Interviewer: The target is the protein-export protein SecB from Caproiciproducens galactitolivorans: MKINNQITADIQFIGSCIQRTKISNNIIRLDDDAVREFGIDIDVPEIERNESLALIGIVNLGIIVNVKDKKNNKKTKIDILIQGCFSSANPELSEDKFKAMLYINGGSALYSIARSFICNISANIYESGKLLLPMINIIEFIKEKIKEEKQAKPKAASEQLDKTTKNN

The starting design is a 64-residue minibinder: EKNPVGLTEAELYETWDRLNDRYLRYLGTPEGERRSRAILEIAERDIERYERGEDPDLVSFRQR

Structure prediction before any mutation:
């Protein structure tokens, strides 16, 4: 099947940029049973509609990988920040819909890039073994992110400034 | 090189750089957190409508 307008999406990928890569490793050979923990965050900090009514926006993907060898105290930590840029030429696409597409479609695209990057990094870090990001459900991630932000409000509101919320 | 929005490649990368500068300016500030939270809440609302069958266009580009 030739790629054409019937199957081309309203959101298009402009490119990605790795903005942070931090690696610390003391494991020489990665065992299959090493404990692996993966952290993720996806954020859409900025969008704009330009003079041509096109929408352009950025997506930030943060990944943290922690590995612990079961046989000793040796560890790996990988901390990555990737930013992607996406556009839509559809003048009828609302900003609200575009924001949701950035989270879902943009986040998924960047996560696939991160999986490949981490696989390649780990293959060069360890004498043997490699790391692979798990598959995730972006919709469920967004739901969890909102839940966590509501629970974290007390810390942000540690400004406890004047009880900005309405008391009874 | 062609782009989907009638901008040159240079103009697209200038726009990206501008958006990144705005992000960095607001990073870690209360206003930056409010802006990001507002976008997330809108995205969540649209996802909930999609899951209830009330907004079939969200994940489908069937009507380009």
């Amino acid at each position: 099947m030739k790629i054409n307008n019937q199957i081309t999406a309203d959101i298009q990928f402009i490119g990605s940029c790795i903005q942070r890569t931090k690696i610390s490793n003391n494991i020489i050979r990665l065992d299959d049973d090493a404990v692996r923990e993966f952290g993720i965050d996806i954020d859409v900090p900025e969008i704009e509609r330009n003079e041509s009514l096109a929408l352009i926006g950025i997506v930030n993907l943060g990944i943290i990988v922690n590995v612990k060898d079961k046989k000793n105290n040796k560890k790996t930590k990988i901390d990555i920040l990737i930013q992607g840029c996406f556009s839509s030429a559809n003048p009828e696409l609302s900003e609200d819909k575009f924001k949701a597409m950035l989270y879902i479609n943009g986040g998924s695209a960047l996560y696939s890039i991160a999986r490949s990057f981490i696989c390649n990094i780990s293959a060069n870090i360890y004498e043997s073994g490699k790391l692979l990001l798990p598959m995730i459900n972006i919709i469920e991630f967004i739901k969890e992110k909102i839940k966590e932000e509501k629970q974290a409000k007390p810390k942000a509101a540690s400004e406890q400034l004047d009880k900005t919320t309405k008391n009874n | 090189e062609k782009n989907p929005v009638g901008l040159t490649e240079a103009e697209l990368y200038e726009t990206w750089d501008r958006l990144n500068d705005r992000y960095l300016r607001y990073l870690g500030t209360p206003e930056g957190e409010r802006r990001s939270r507002a976008i997330l809440e809108i995205a969540e609302r649209d996802i909930e409508r999609y899951e209830r069958g009330e907004d079939p266009d969200l994940v489908s580009f069937r009507q380009r």

Where does it sit?

Designer: Its first helix lies across target strands carrying Ile56, Ile58 and Gln83. Its second meets target helices around Tyr103 and Ile146, and its tail reaches the target's Asn105. All structures and binding effects here come from evaluating computer models, not from measurement.

Interviewer: Binder Pro4 grazes the target's Ala89, and Glu51 pairs with Lys143 near Glu140. What is the expected effect of Pro4Arg + Glu51Lys?

Designer: It is expected to diminish binding, so the starting design remains the incumbent, our best so far. No reliable pose emerges. Lys51 may repel the target's Lys143, but Arg4 could also contribute.

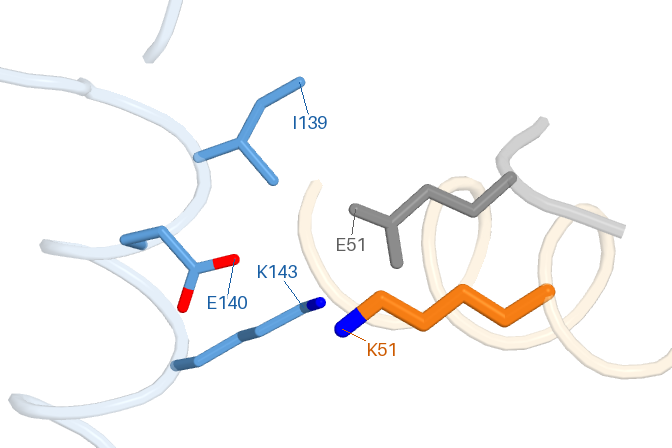
Glu51Lys on the earlier pose near target Ile139, Glu140 and Lys143, with the old side chain gray, the new one orange and target residues blue. Throughout, dashed lines are the polar contacts of just the one model drawn; a bond that most other predictions lack is treated as absent in the text.

Interviewer: Binder Tyr23 rests on the target's Pro45, and Leu40 on Tyr103, Lys145 and Ile146. Is binding worse or better with Tyr23Phe + Leu40Pro?

Designer: Neither; it is predicted to be about unchanged, and the incumbent stays. Phe23 keeps Pro45, while Pro40 meets the target's Asp96 and Lys99 instead. Binder Ser36 gains a backbone hydrogen bond to target Val44, so a rearrangement may compensate for the lost contacts.

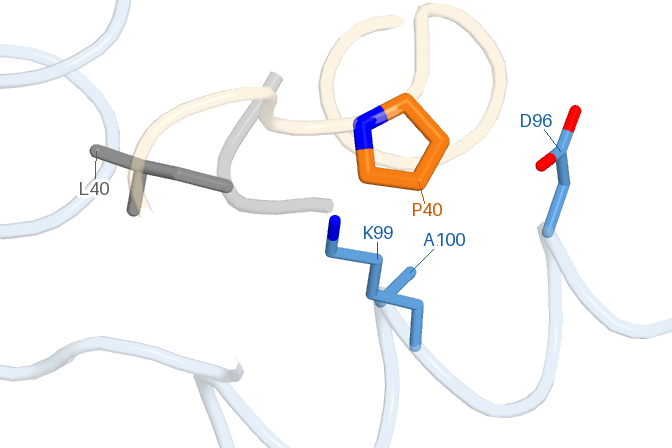
Leu40Pro near target Asp96, Lys99 and Ala100, with the old binder laid onto the new pose.

Interviewer: How does Leu40Pro + Glu51Phe compare, replacing that same leucine and the partner of target Lys143?

Designer: It is predicted to bind more weakly than the incumbent, with no dependable pose. Proline was tolerated alongside Phe23, so losing the salt bridge is a plausible cause, though not an isolated one.

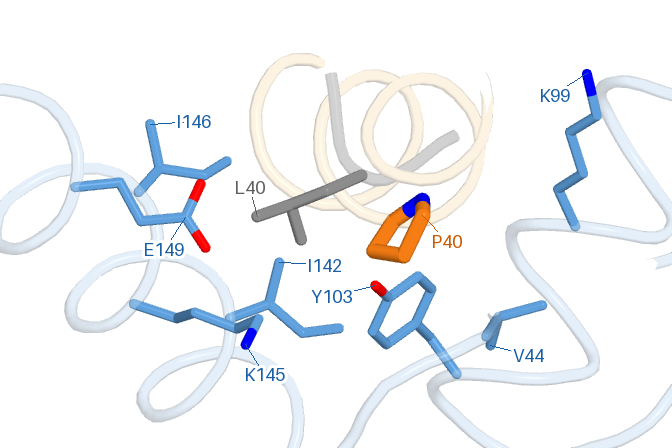
Leu40Pro on the earlier pose near target Tyr103, Lys145 and Ile146.

Interviewer: Binder Thr15 touches the target's Glu48 and Ile56, and Ile39 touches Val44, Lys99 and Tyr103. What is the impact of Thr15Tyr + Ile39Met + Leu40Phe?

Designer: Predicted binding strength decreases sharply. The binder has no settled placement. These longer or bulkier side chains might crowd the interface, but I cannot single one out.

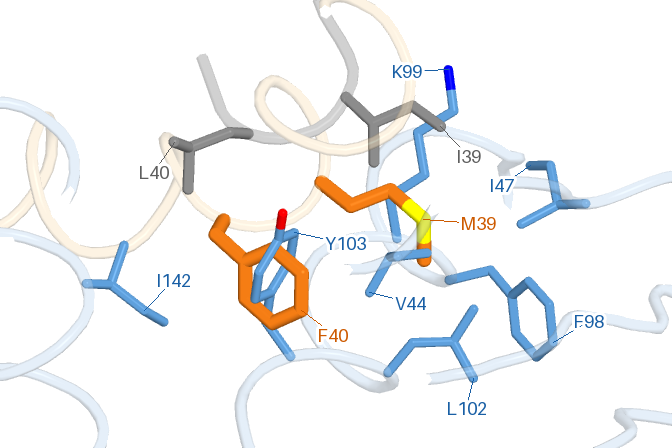
Leu40Phe and Ile39Met on the earlier pose near target Val44, Lys99 and Tyr103.

Interviewer: Binder Trp16 covers the target's Gly15 to Cys17, Ile58, Gly84 and Cys85, and hydrogen-bonds to Gln83. Ser36 skims Asp43, Pro45 and Tyr103; Phe61 contacts Ala9 and Asn105. How does Trp16Asn + Ser36Leu + Phe61Lys affect the thermodynamic favourability of binding?

Designer: It goes far down in the prediction, and the pose is uncertain. The target's glycines probably leave room for a broad ring that asparagine cannot replace, though the other mutations may also hurt.

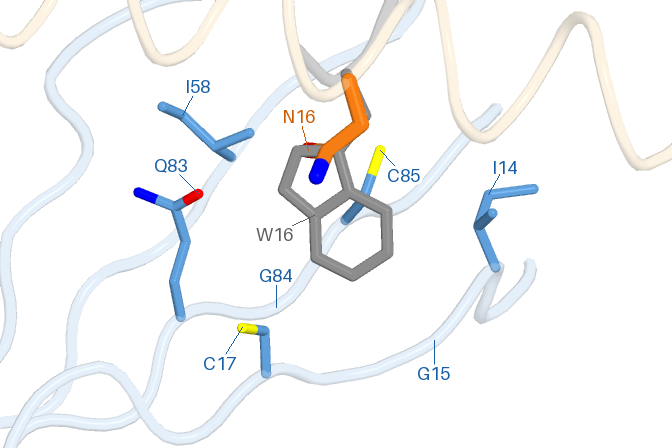
Trp16Asn on the earlier pose near target Gly15, Ile58, Gln83 and Gly84.

Interviewer: How does Leu40His alone, at the contact with target Tyr103, Lys145 and Ile146, affect recognition?

Designer: Predicted recognition suffers. There is no trustworthy pose to inspect, but a polar ring may sit poorly against this largely nonpolar patch.

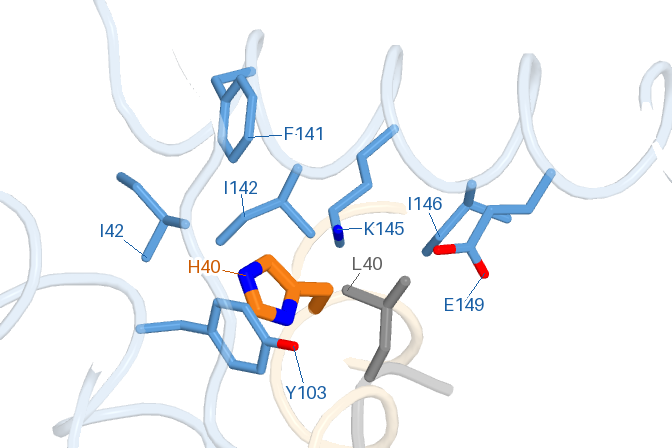
Leu40His on the earlier pose near target Tyr103, Lys145 and Ile146.

Interviewer: Binder Asn20 hydrogen-bonds to the target's Gln19 and Gln83. Ala43 lies against Ala100 and Tyr103, and binder Ile47 against Ile104 and Ile142. What should we expect from Asn20Lys + Ala43Leu + Ile47Thr?

Designer: Greatly diminished binding is expected, without a credible pose. Disrupted hydrogen bonds, crowding at position 43 and a less hydrophobic residue at 47 are all possible causes.

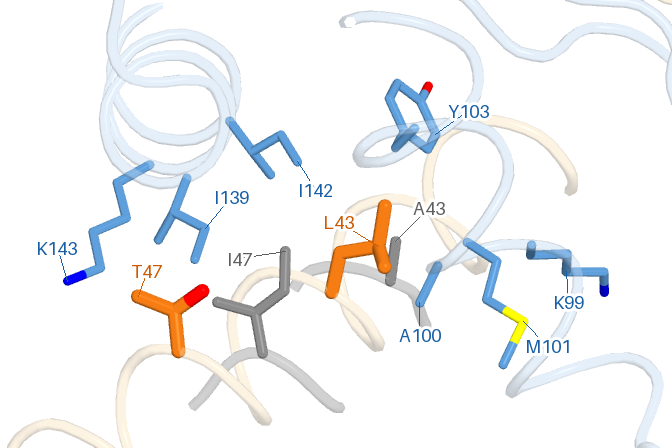
Ala43Leu and Ile47Thr on the earlier pose near target Ala100, Tyr103 and Ile142.

Interviewer: Is binding better or worse with Leu40Ile, an isomer of the residue touching target Tyr103 and Ile146?

Designer: Much worse, by prediction, and no clear pose forms. Isoleucine is just as hydrophobic, so I suspect shape: branching next to the backbone may fit badly here.

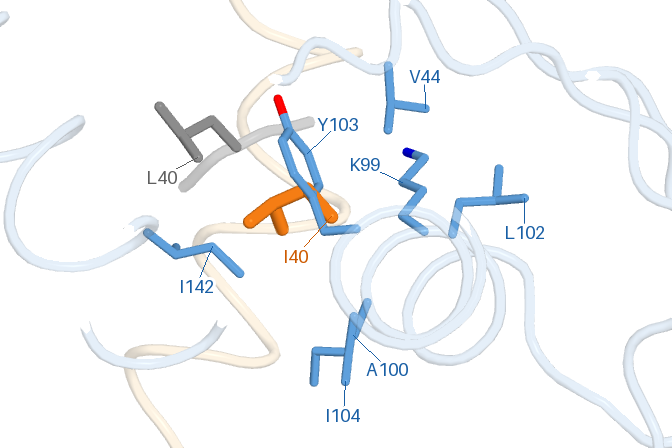
Leu40Ile on the earlier pose near target Val44, Tyr103 and Ile142.

Interviewer: Binder Ile42 touches the target's Asp96 and Lys99. How does Thr15Leu + Leu40Asp + Ile42Glu compare, also changing the contacts with target Ile56 and Tyr103?

Designer: It is predicted to bind far more weakly than the incumbent. With the placement unresolved, I can only suggest that Asp40 is costly to bury, or that Glu42 repels the target's Asp96.

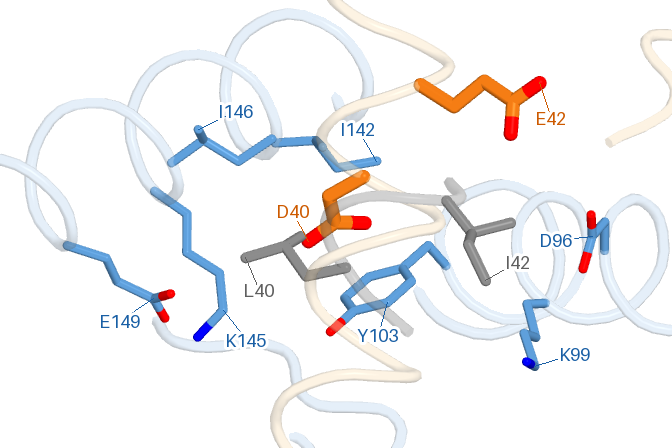
Leu40Asp and Ile42Glu on the earlier pose near target Asp96, Lys99 and Tyr103.

Interviewer: Binder Arg35 pairs with the target's Glu46, Glu44 touches Ile146, and binder Ile47 meets Ile104 and Ile142. What does Arg35Glu + Glu44Arg + Ile47Val do?

Designer: Predicted binding strength is essentially unaffected, so the starting design stays. Glu35 pairs with the target's Lys99, Arg44 keeps Ile146, and Val47 shifts to Ile139. Binder Asp46 gains a salt bridge to Lys97. The new partners apparently offset those lost.

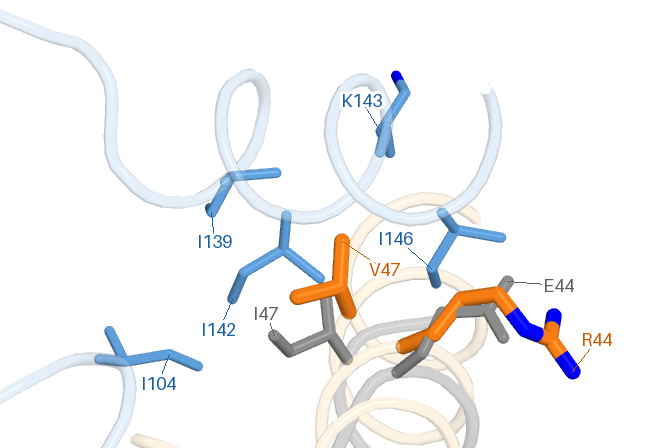
Ile47Val and Glu44Arg near target Ile104, Ile139, Ile142 and Ile146.

Interviewer: Binder Arg22 bridges to the target's Glu46 and Glu48 and hydrogen-bonds to the backbone of target Ile47. How does Arg22Lys affect favourability?

Designer: It is about the same in the model, and is not kept. Lys22 retains the Glu46 salt bridge but loses the other links, suggesting that a positive charge beside Glu46 is enough.

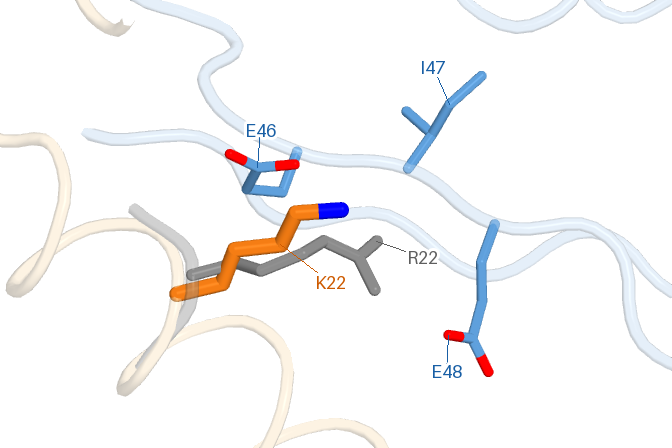
Arg22Lys near target Glu46, Ile47 and Glu48.

Interviewer: What happens to recognition with Thr15Val + Tyr23Asn + Ile39Ser? The old residues touch, respectively, the target's Glu48 and Ile56; Pro45; and Val44, Lys99 and Tyr103.

Designer: Predicted recognition improves, and this becomes the incumbent. Val15 keeps threonine's contacts, and Ser39 still touches Tyr103. Asn23 retains Pro45, reaches Ile58 and hydrogen-bonds to the target's Asn60. That bond may help, as may valine's nonpolar surface against Ile56, but the credit belongs to the set.

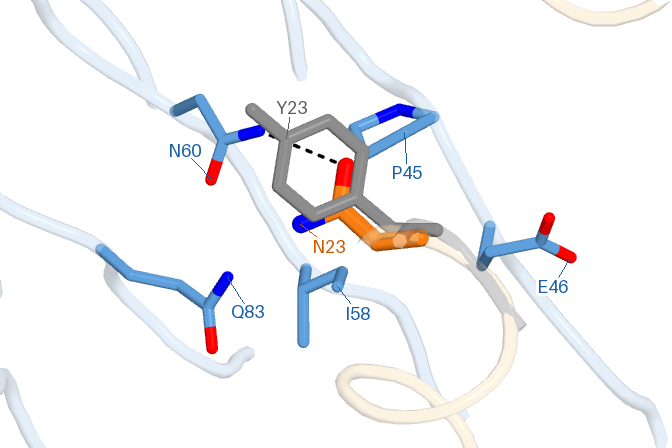
Tyr23Asn near target Pro45, Ile58 and Asn60.

Interviewer: Binder Trp16 still covers the target strands, Leu40 still meets Tyr103, Lys145 and Ile146, and Asp57 brushes Lys97 and Met101. What is expected of Trp16Arg + Leu40Tyr + Asp57Trp?

Designer: It is expected to diminish binding. Tyr40 keeps leucine's partners, adds Ile142 and hydrogen-bonds to the backbone of target Ile42. But Arg16 retains only Cys85, and Trp57 finds no lasting partner. Losing Trp16's broad coverage probably outweighs the gains.

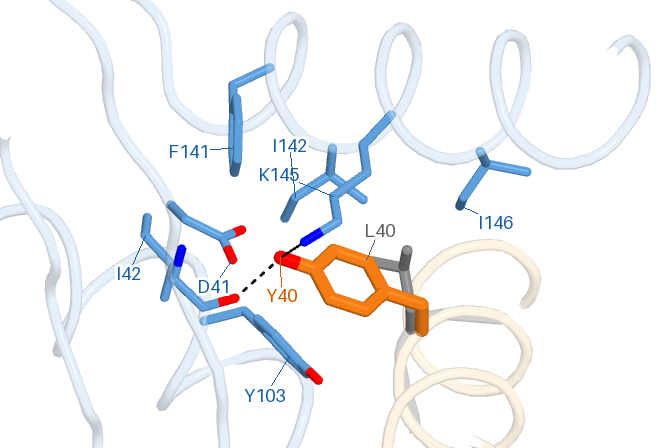
Leu40Tyr near target Ile42, Tyr103, Ile142 and Ile146.

Interviewer: Binder Ser36 now hydrogen-bonds to the target's Asp43, while Ser60 makes no consistent contact. Is Ser36Arg + Ser60Leu worse or better?

Designer: Better, the model predicts, and both mutations are carried forward. Arg36 touches Asp43 and forms a salt bridge with the target's Glu149, despite nearby Lys145. Leu60 nestles against Ala9, Ile11, Met101 and Asn105, and the backbones of binder residues 58 and 60 hydrogen-bond to Asn105. The added charge pair and anchored tail could both contribute.

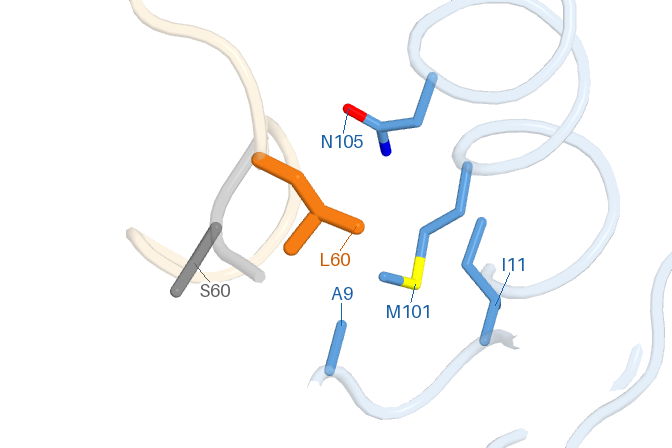
Ser60Leu near target Ala9, Ile11, Met101 and Asn105, with the old binder laid onto the new pose.

Interviewer: How does Leu40Ala compare, shortening the side chain against target Tyr103, Lys145 and Ile146?

Designer: It is predicted to bind about as the incumbent does, so leucine stays. Ala40 keeps Tyr103 and Ile146. Binder Glu44 loses a salt bridge to Lys150, while Arg36 gains one to Asp43. In this background, leucine's bulk seems dispensable; the earlier losses here may reflect poor fit more than missing contact.

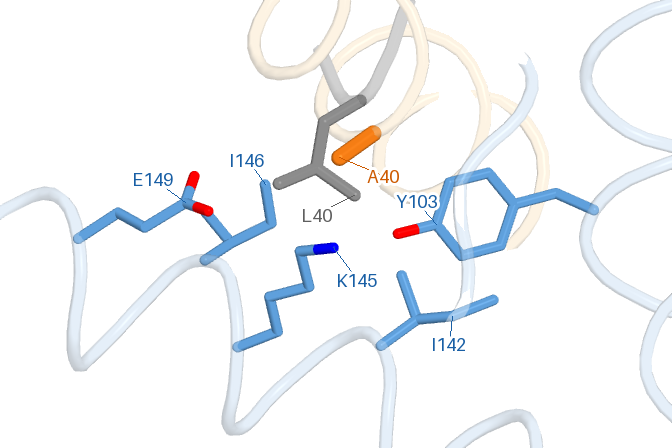
Leu40Ala near target Tyr103, Lys145 and Ile146.

Interviewer: What is the impact of Glu51Lys + Leu60Ser, replacing the partner of target Lys143 and the leucine beside Ala9, Ile11 and Met101?

Designer: Predicted binding strength decreases. Lys51 faces a like charge in Lys143. Ser60 holds on to the target's Asn105 but loses the hydrophobic contacts. Either could explain the decline, although every variant replacing Glu51 so far has fared worse.

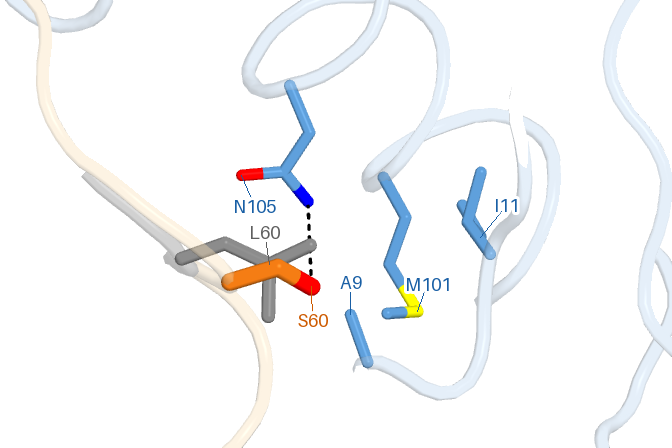
Leu60Ser near target Ala9, Ile11, Met101 and Asn105.

Interviewer: Binder Asp46 rests against the target's Ala100. How does Asp46Tyr affect favourability?

Designer: It goes up in the prediction, making this the incumbent. Tyr46 spans the target's Asp96, Lys97 and Ala100. The ring probably covers more of the helix, and removing a negative charge near Asp96 may help. This time the gain belongs to a single mutation.

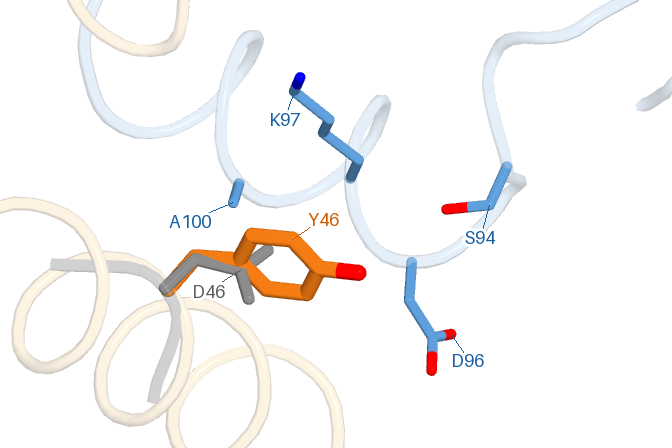
Asp46Tyr near target Asp96, Lys97 and Ala100.

Interviewer: Binder Leu7 lightly contacts the target's Asn50 and Ile56. Asp57 pairs with Lys97 near Asp10, and Leu58 touches Ala100 and Ile104, its backbone bonded to Asn105. How does Leu7Ile + Asp57Ser + Leu58Tyr affect recognition?

Designer: Predicted recognition suffers. Ile7 remains peripheral, and Ser57 trades the salt bridge for a hydrogen bond. Tyr58 meets Lys97, Met101 and Ile104 and keeps its backbone bond, but binder Leu60 loses target Ile11. Weaker charge pairing or a shifted tail may be responsible.

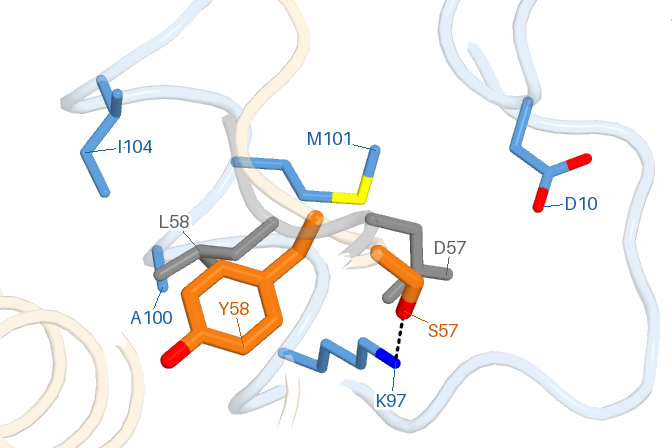
Leu58Tyr and Asp57Ser near target Asp10, Lys97, Met101 and Ile104.

Interviewer: Which design comes out best overall?

Designer: The one carrying Thr15Val + Tyr23Asn + Ser36Arg + Ile39Ser + Asp46Tyr + Ser60Leu, predicted to bind far better than the start, with a confidently modelled interface: EKNPVGLTEAELYEVWDRLNDRNLRYLGTPEGERRRRASLEIAERYIERYERGEDPDLVLFRQR

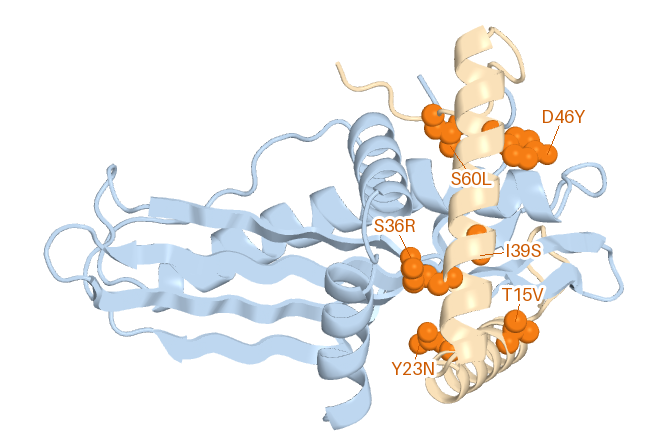
The whole final complex, target pale blue and binder pale orange, with side chains that differ from the start as orange spheres.

Interviewer: What does this target want from a binder?

Designer: On the first helix, the predictions favor broad nonpolar coverage of the target's strands by Trp16 and Leu19, the latter never varied. Around these sit compact Val15, hydrogen-bonding Asn20 and Asn23, and a positive residue at 22 facing the target's Glu46.

On the second helix, they favor small residues at 39 and 43, leucine or alanine at 40, an aromatic ring at 46 over target Ala100, and an aliphatic residue at 47. Arg36 and Glu51 complement the target's Glu149 and Lys143. In the tail, they favor Asp57 beside target Lys97, and leucines at 58 and 60 with backbones bonded to Asn105.

They argue against histidine or isoleucine at binder position 40, each tested alone. Replacing Trp16 or Glu51 and enlarging position 15 also look unfavourable, though that evidence, like much of this advice, comes from combined mutations.